# Mutations in a minibinder against a phosphoribosyltransferase

Target phosphoribosyltransferase: MLQSTKNIGNRIVRTDWGDFPNAMIAHTKDTITTHGQYLKAKSGDIDAALALVDEFLSDDFVESVQKVIADYPDVHILPVHAEEMLGRNKIPMAYALALSEMLGVKMDLNIVQAERAYRTDSDGVGRLLKRVSFDGIVVENRHYVIVDDVITQGGTLADLRAYIENNGGKVILASTLNGKPNSARIPITKATLGQLRKQAGKELEQWWQEQFGYDFPKLTESEARYLAKQIHRHGIDAVRDTLFKARP

Starting binder: MLDDFFEYLDVDMFFKVLDFLLRRLRRRGGSSRRRRRGRYPRFGPDNAEDYREYAWRRFARAQRRRR

Backbone model:
Amino acid sequence: MLQSTKNIGNRIVRTDWGDFPNAMIAHTKDTITTHGQYLKAKSGDIDAALALVDEFLSDDFVESVQKVIADYPDVHILPVHAEEMLGRNKIPMAYALALSEMLGVKMDLNIVQAERAYRTDSDGVGRLLKRVSFDGIVVENRHYVIVDDVITQGGTLADLRAYIENNGGKVILASTLNGKPNSARIPITKATLGQLRKQAGKELEQWWQEQFGYDFPKLTESEARYLAKQIHRHGIDAVRDTLFKARP
Amino acid sequence: MLDDFFEYLDVDMFFKVLDFLLRRLRRRGGSSRRRRRGRYPRFGPDNAEDYREYAWRRFARAQRRRR
Repeated sequence: MLQSTKNIGNRIVRTDWGDFPNAMIAHTKDTITTHGQYLKAKSGDIDAALALVDEFLSDDFVESVQKVIADYPDVHILPVHAEEMLGRNKIPMAYALALSEMLGVKMDLNIVQAERAYRTDSDGVGRLLKRVSFDGIVVENRHYVIVDDVITQGGTLADLRAYIENNGGKVILASTLNGKPNSARIPITKATLGQLRKQAGKELEQWWQEQFGYDFPKLTESEARYLAKQIHRHGIDAVRDTLFKARP
Repeated sequence: MLDDFFEYLDVDMFFKVLDFLLRRLRRRGGSSRRRRRGRYPRFGPDNAEDYREYAWRRFARAQRRRR
């Protein structure tokens, strides 16, 4: 990775979902965040990361992934990872290695996440304003399976997908080692979009589009449900105030 | 495949990854037909002795590309 840091700060404009599938989650029964190896793996211990993958990734699940990707050429597994692979969370990289070797497909390690300083202690909905950036070479028309350790609201995966697609790649699937079943719903549903628009009004969506370059249809299902829930609980004026204060 | 990943490893990490891959190889139980169904490693020899040599050669090649 020779020059990626010079491009930090480019705004990621999400793309349409189209027929993008729900995420595939290898392990849904328990959260791996309470597993004894988790903190070590997050801190850079490759043995701990490999142990988590070894314990929680089943052959049956990999077979399910094979079925999804079987009809696509030039498939590459791309982990969500920091610029220095050896210094941070090893779980996505360990998962990508296992999938690559089990599926017989290549990895692409040339796209990295750059962390931006942001108000991580923002009240409630302000967390939706968390900005991530990516840098690195996207190969045009390459088919990507993007992977991460845990899915919650799916925002990082949605942003990575958009980065890849805005640069000519094709993201065919997102997969994680862990997450709750409901977190798998990445594309927003019509029902949730309709509810969110009714609660938020046109003004908030217009503001959102001015801030991020995309409108509510590009939210993940979990992001949209969270925003709608916050508006229901606190009222639209309180949510607007919080979002305006948390603005990057 | 492995070559790109191995570029990012030092020798100690390489052997940890190798142990992981060999554990998965041994779990297959020896049936070659199960290899095609996502049993693995998918690349390289299907026995431990040859796989160690294969992986080491790939690691050494990846290290020559690295500065």

All structures and binding outcomes here are predictions from modeled complexes, not measurements.

## Helix 2 and its flanking contacts

Trial 1 tests V17I, R24Q and Y40K, which together are predicted to hurt binding. Binder R24 forms salt bridges with target D54 and D59, which neutral glutamine cannot replace, and binder Y40 rests on target E101 and M102. The variant has no reliable pose, so the lost charge is only a plausible cause.

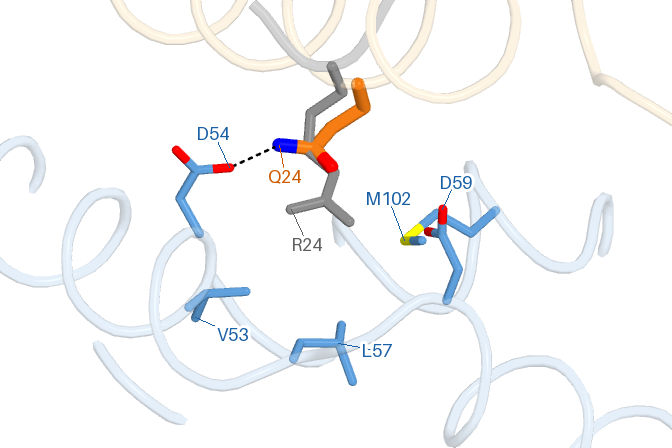
R24Q beside target D54, D59 and M102, with the old side chain gray, the new one orange and target residues blue. Here and below, any dashes link polar atoms that lie close in one sampled model; the text goes by what most predictions agree on, which may be fewer bonds.

In trial 2, Y8I, K16W and R23Y yield a far looser predicted binder. The original residues meet target M85 and L109, I46 and D47, and D54, respectively. Tyrosine cannot keep the D54 salt bridge, but no dependable complex emerges to show which change matters.

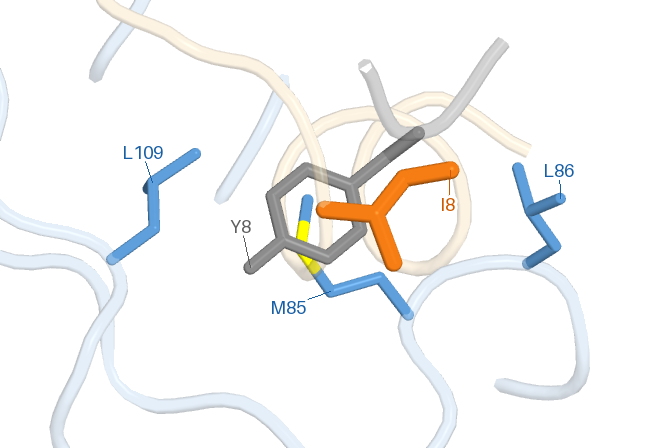
Y8I near target M85, L86 and L109, with the variant laid onto the earlier pose.

## Helix 1 and the neighboring surface

Trial 3 combines F5H, R37T and F43L, and the predicted call is worse. Binder F5 lies against target M93, L97, M107 and L109, a nonpolar patch that probably suits histidine poorly. The pose is uncertain, and the other mutations may contribute.

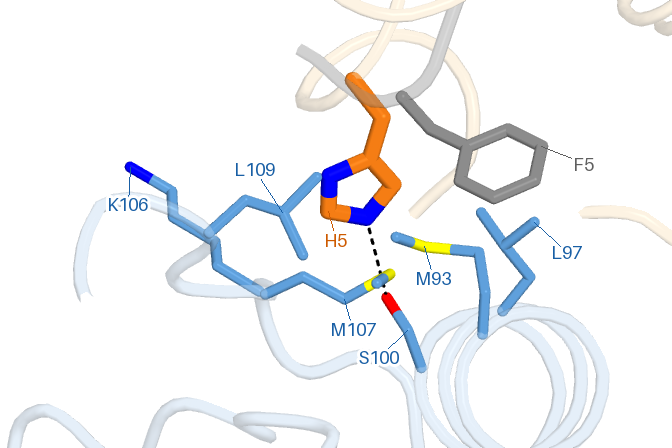
F5H among target M93, L97, M107 and L109.

D4E, in trial 4, is predicted to be binding-neutral and is not kept. Aspartate grazes target L109, and glutamate grazes L109 and N110, consistent with a peripheral position.

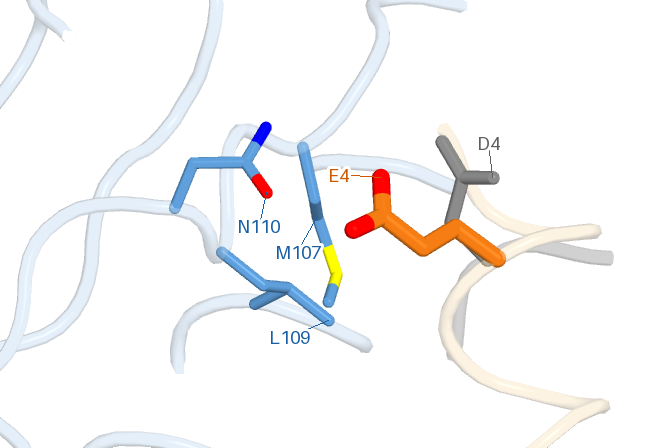
D4E near target M107, L109 and N110.

Trial 5 tests M13E, S31R and R34A, which are predicted to help binding and are carried forward. Binder position 13, on helix 2, trades contact with target L86 for packing on I46 and a salt bridge with K90. Neither helix 3 position holds a steady contact. Elsewhere, binder R39 pairs with target E63, while binder R27 releases D54. The new charge pairs may explain the gain, though no mutation is isolated.

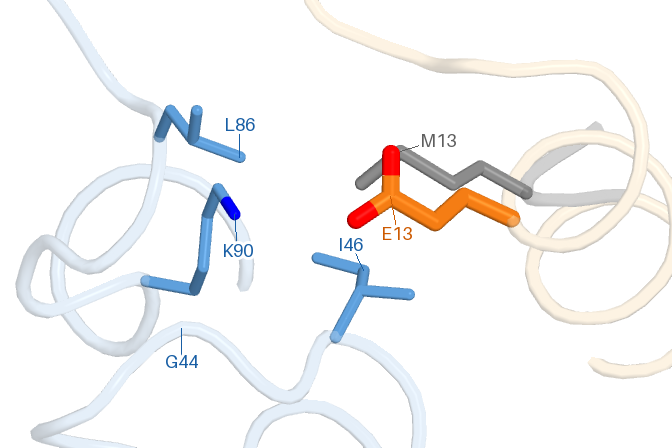
M13E near target I46, L86 and K90.

Applied in trial 6, K16Y, R27F and Y40M yield a much looser predicted binder, with no credible pose. In the running best, K16 touches target I46 and D47, whereas R27 and Y40 make little contact. Removing positive charge near an acidic surface may hurt, but the contacts leave the size of the loss unexplained.

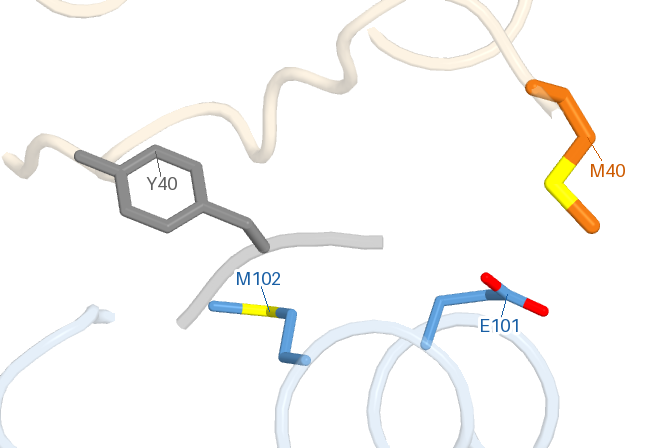
Y40M near target E101 and M102, with the variant laid onto the earlier pose.

For F5L alone, in trial 7, the predicted call is worse. Leucine keeps target M93, L97 and M107 but loses L109, and a new contact between binder V17 and target I46 does not compensate. The patch appears to prefer the larger aromatic side chain.

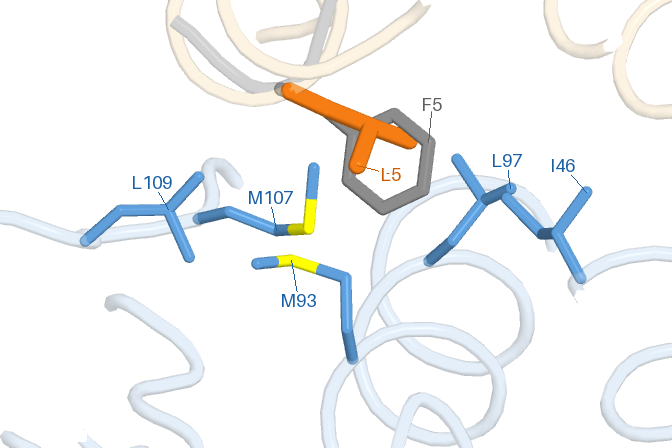
F5L among target M93, L97, M107 and L109.

## The junction of helices 2 and 3

L25F, in trial 8, is a predicted gain and joins the running best. Leucine has no steady target contact, whereas phenylalanine reaches target E101 and M102. The added packing seems to outweigh the contacts lost between binder F20 and target A98, and binder R24 and target M102.

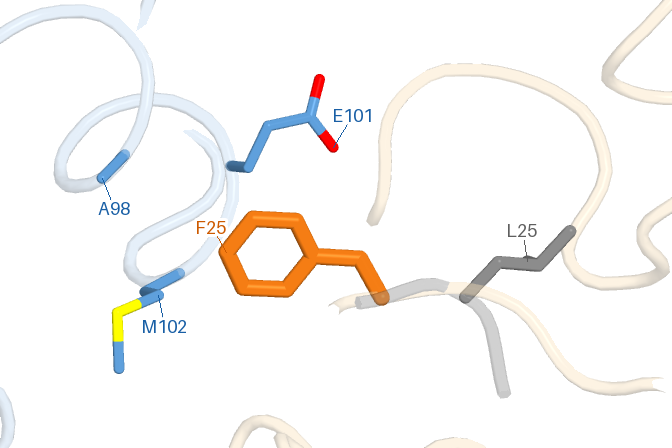
L25F beside target A98, E101 and M102.

Trial 9 tests R28S, S32F and N47E, which are predicted to improve binding and are all kept. Binder position 32, previously unengaged, now packs against target D59, V62, E63, M102 and L103, and its backbone hydrogen-bonds to Q66. Binder S28 only brushes target D59, and E47 has no steady contact. Burial of the new ring is the likeliest explanation, although the pose also shifts, bringing binder F20 onto target V53 and taking F5 off L109.

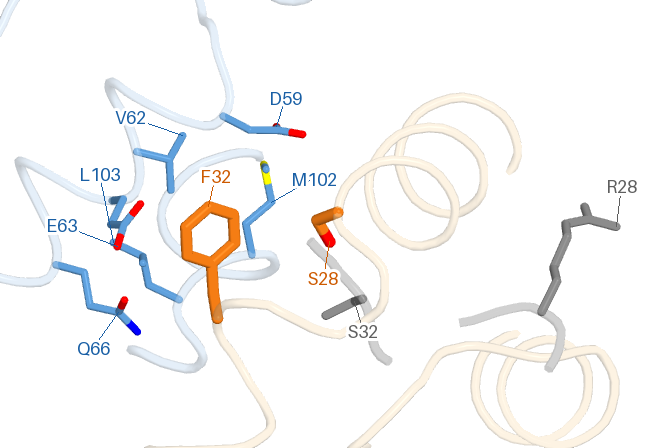
S32F and R28S near target D59, V62, E63, Q66, M102 and L103, with the old binder laid onto the new pose.

## The N-terminal contacts

L2I, F5L and R42N, applied in trial 10, yield a far looser predicted binder. Position 2 loses target E101, L5 keeps the nonpolar patch and adds L109, and position 42 stays unengaged. As the pose shifts, binder F20 loses target V53 and A98, and binder R23 loses its D54 salt bridge. The cost may therefore lie partly along helix 2.

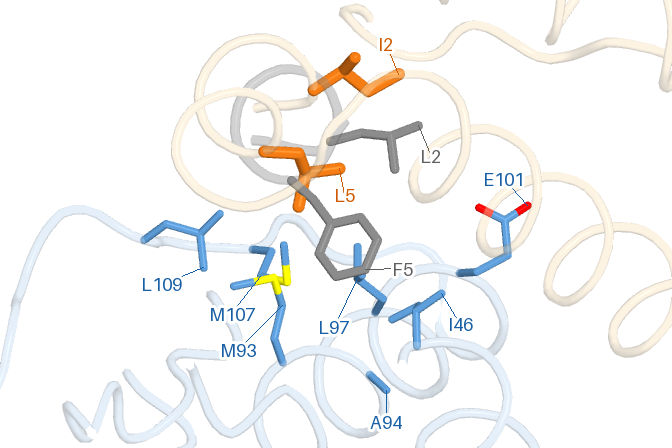
F5L and L2I near target M93, L97, E101, M107 and L109.

Trial 11 pairs L2I and F5L with E53R, and the predicted call is far worse. Binder position 53 has no steady contact before or after. Position 2 again loses target E101, L5 loses M107, and binder M1 loses its backbone hydrogen bond to M107. Binder F20 also leaves target V53 and A98 again, suggesting that the shared mutations disturb how both helices sit.

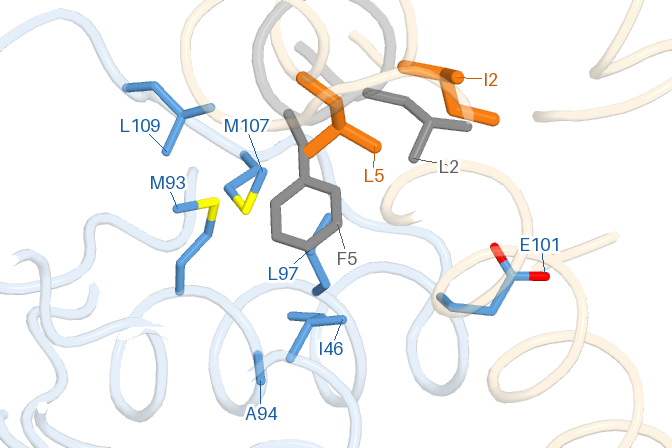
F5L and L2I beside target M93, A94, L97, E101 and M107.

## The acidic patch and adjacent nonpolar sites

E13D, R24K and F32W, in trial 12, are a large predicted loss. Binder D13 still touches target I46. Binder K24 keeps the D54 salt bridge but loses the D59 bridge and the hydrogen bond to D54's backbone, while W32 retains only target M102. Lysine probably cannot span arginine's partners, and tryptophan may be too bulky, but their effects are not separated.

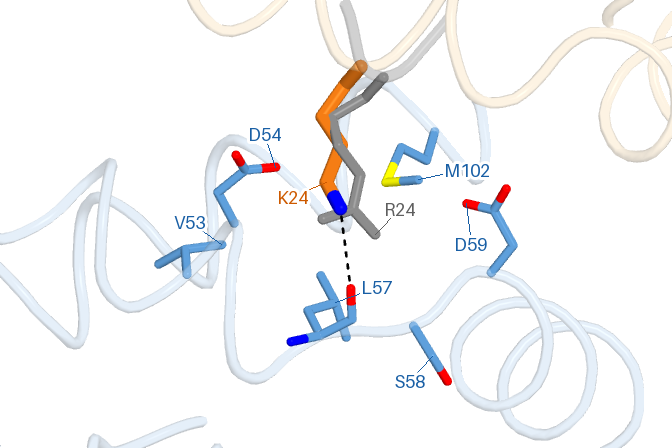
R24K near target D54, L57, D59 and M102.

Trial 13 tests R24N alone, which is predicted to hurt binding severely and leaves no reliable pose. Arginine bridges target D54 and D59, hydrogen-bonds to the D54 and L57 backbones, and lies against M102. Short, neutral asparagine is unlikely to reproduce this network. With the glutamine and lysine variants, this suggests a need for arginine's reach, charge and branched hydrogen-bonding group.

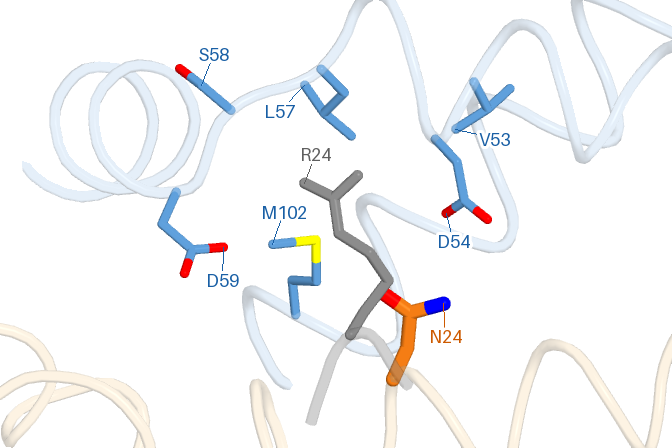
R24N near target D54, L57, D59 and M102.

In trial 14, F32Q, R33K and R36N yield a much looser predicted binder. The pose shifts and none of these positions keeps a steady contact, removing the ring's packing and binder R33's salt bridge and hydrogen bond with target E101. Binder R31 also loses its bridges to target D60 and E63, suggesting that helix 3 disengages as a unit.

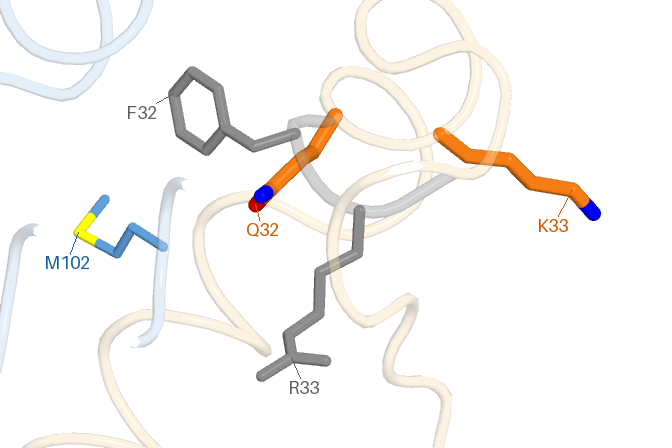
F32Q and R33K near target M102, with the old binder laid onto the new pose.

For F20Y, in trial 15, the predicted call is worse. Tyrosine keeps target L50 and D54 but loses V53 and A98, probably because its hydroxyl fits this largely nonpolar site poorly. Binder S28 gains a hydrogen bond to target D59, but R24, R27 and F32 each lose some contact.

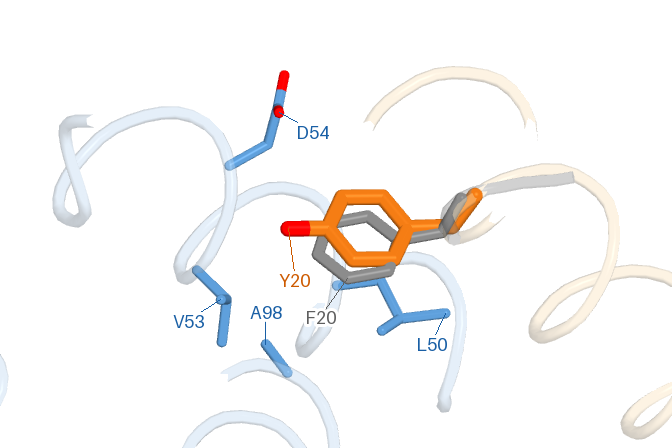
F20Y among target L50, V53, D54 and A98.

## Helices 1 and 3

F5L, R36G and R37D, in trial 16, are a large predicted loss. Binder L5 loses target M93, and G36 gives up a light touch on L103. The pose shifts, and binder F25 leaves target E101 and M102. Position 37 stays unengaged, but glycine may loosen helix 3, and aspartate may be repelled by the acidic surface.

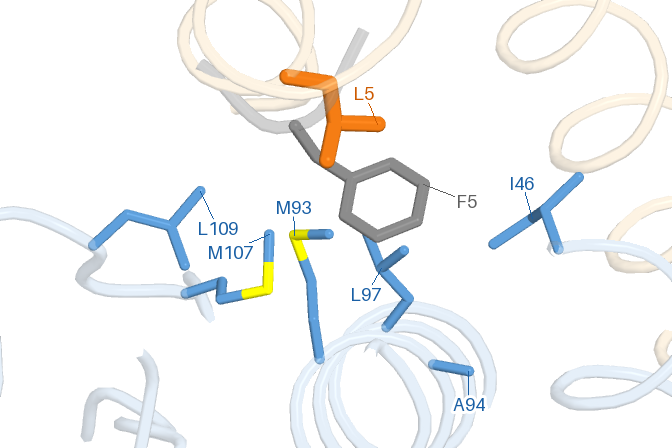
F5L near target M93, L97, M107 and L109.

## What the target wants

The best design comes from trial 9 and carries M13E, L25F, R28S, S31R, S32F, R34A and N47E. It has a confidently modeled interface and is predicted to bind far better than the start.

Final binder: MLDDFFEYLDVDEFFKVLDFLLRRFRRSGGRFRARRRGRYPRFGPDEAEDYREYAWRRFARAQRRRR

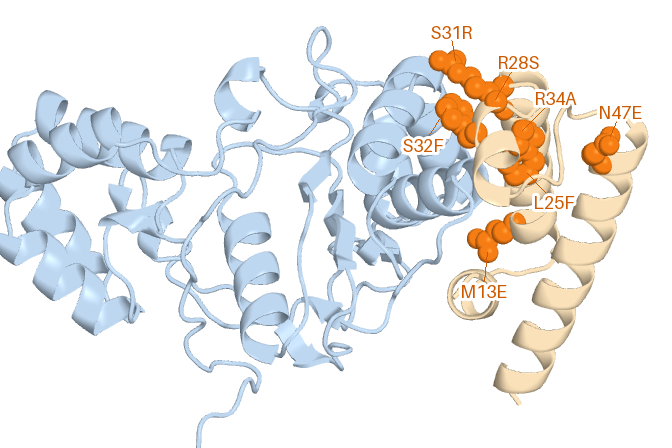
The final complex, with the target pale blue, the binder pale orange and side chains that differ from the start as orange spheres.

The predictions favor phenylalanine at binder position 5 against target M93, L97 and M107, at 20 against L50, V53 and A98, and at 25 against E101 and M102. They also favor it at 32, against V62, M102 and L103, although that evidence comes from combined mutations.

Around these rings, the models favor positive charge facing the target's acidic residues. Binder R24, which joins target D54 and D59, has the strongest support. Binder R23 and R27 reinforce that patch, R31 pairs with target D60 and E63, and R33 pairs with target E101.

The predictions argue against replacing R24, shrinking F5 or adding a hydroxyl to F20. Less conclusively, they disfavor isoleucine at binder position 2, tryptophan or glutamine at 32, and removing positive charge near the acidic patch.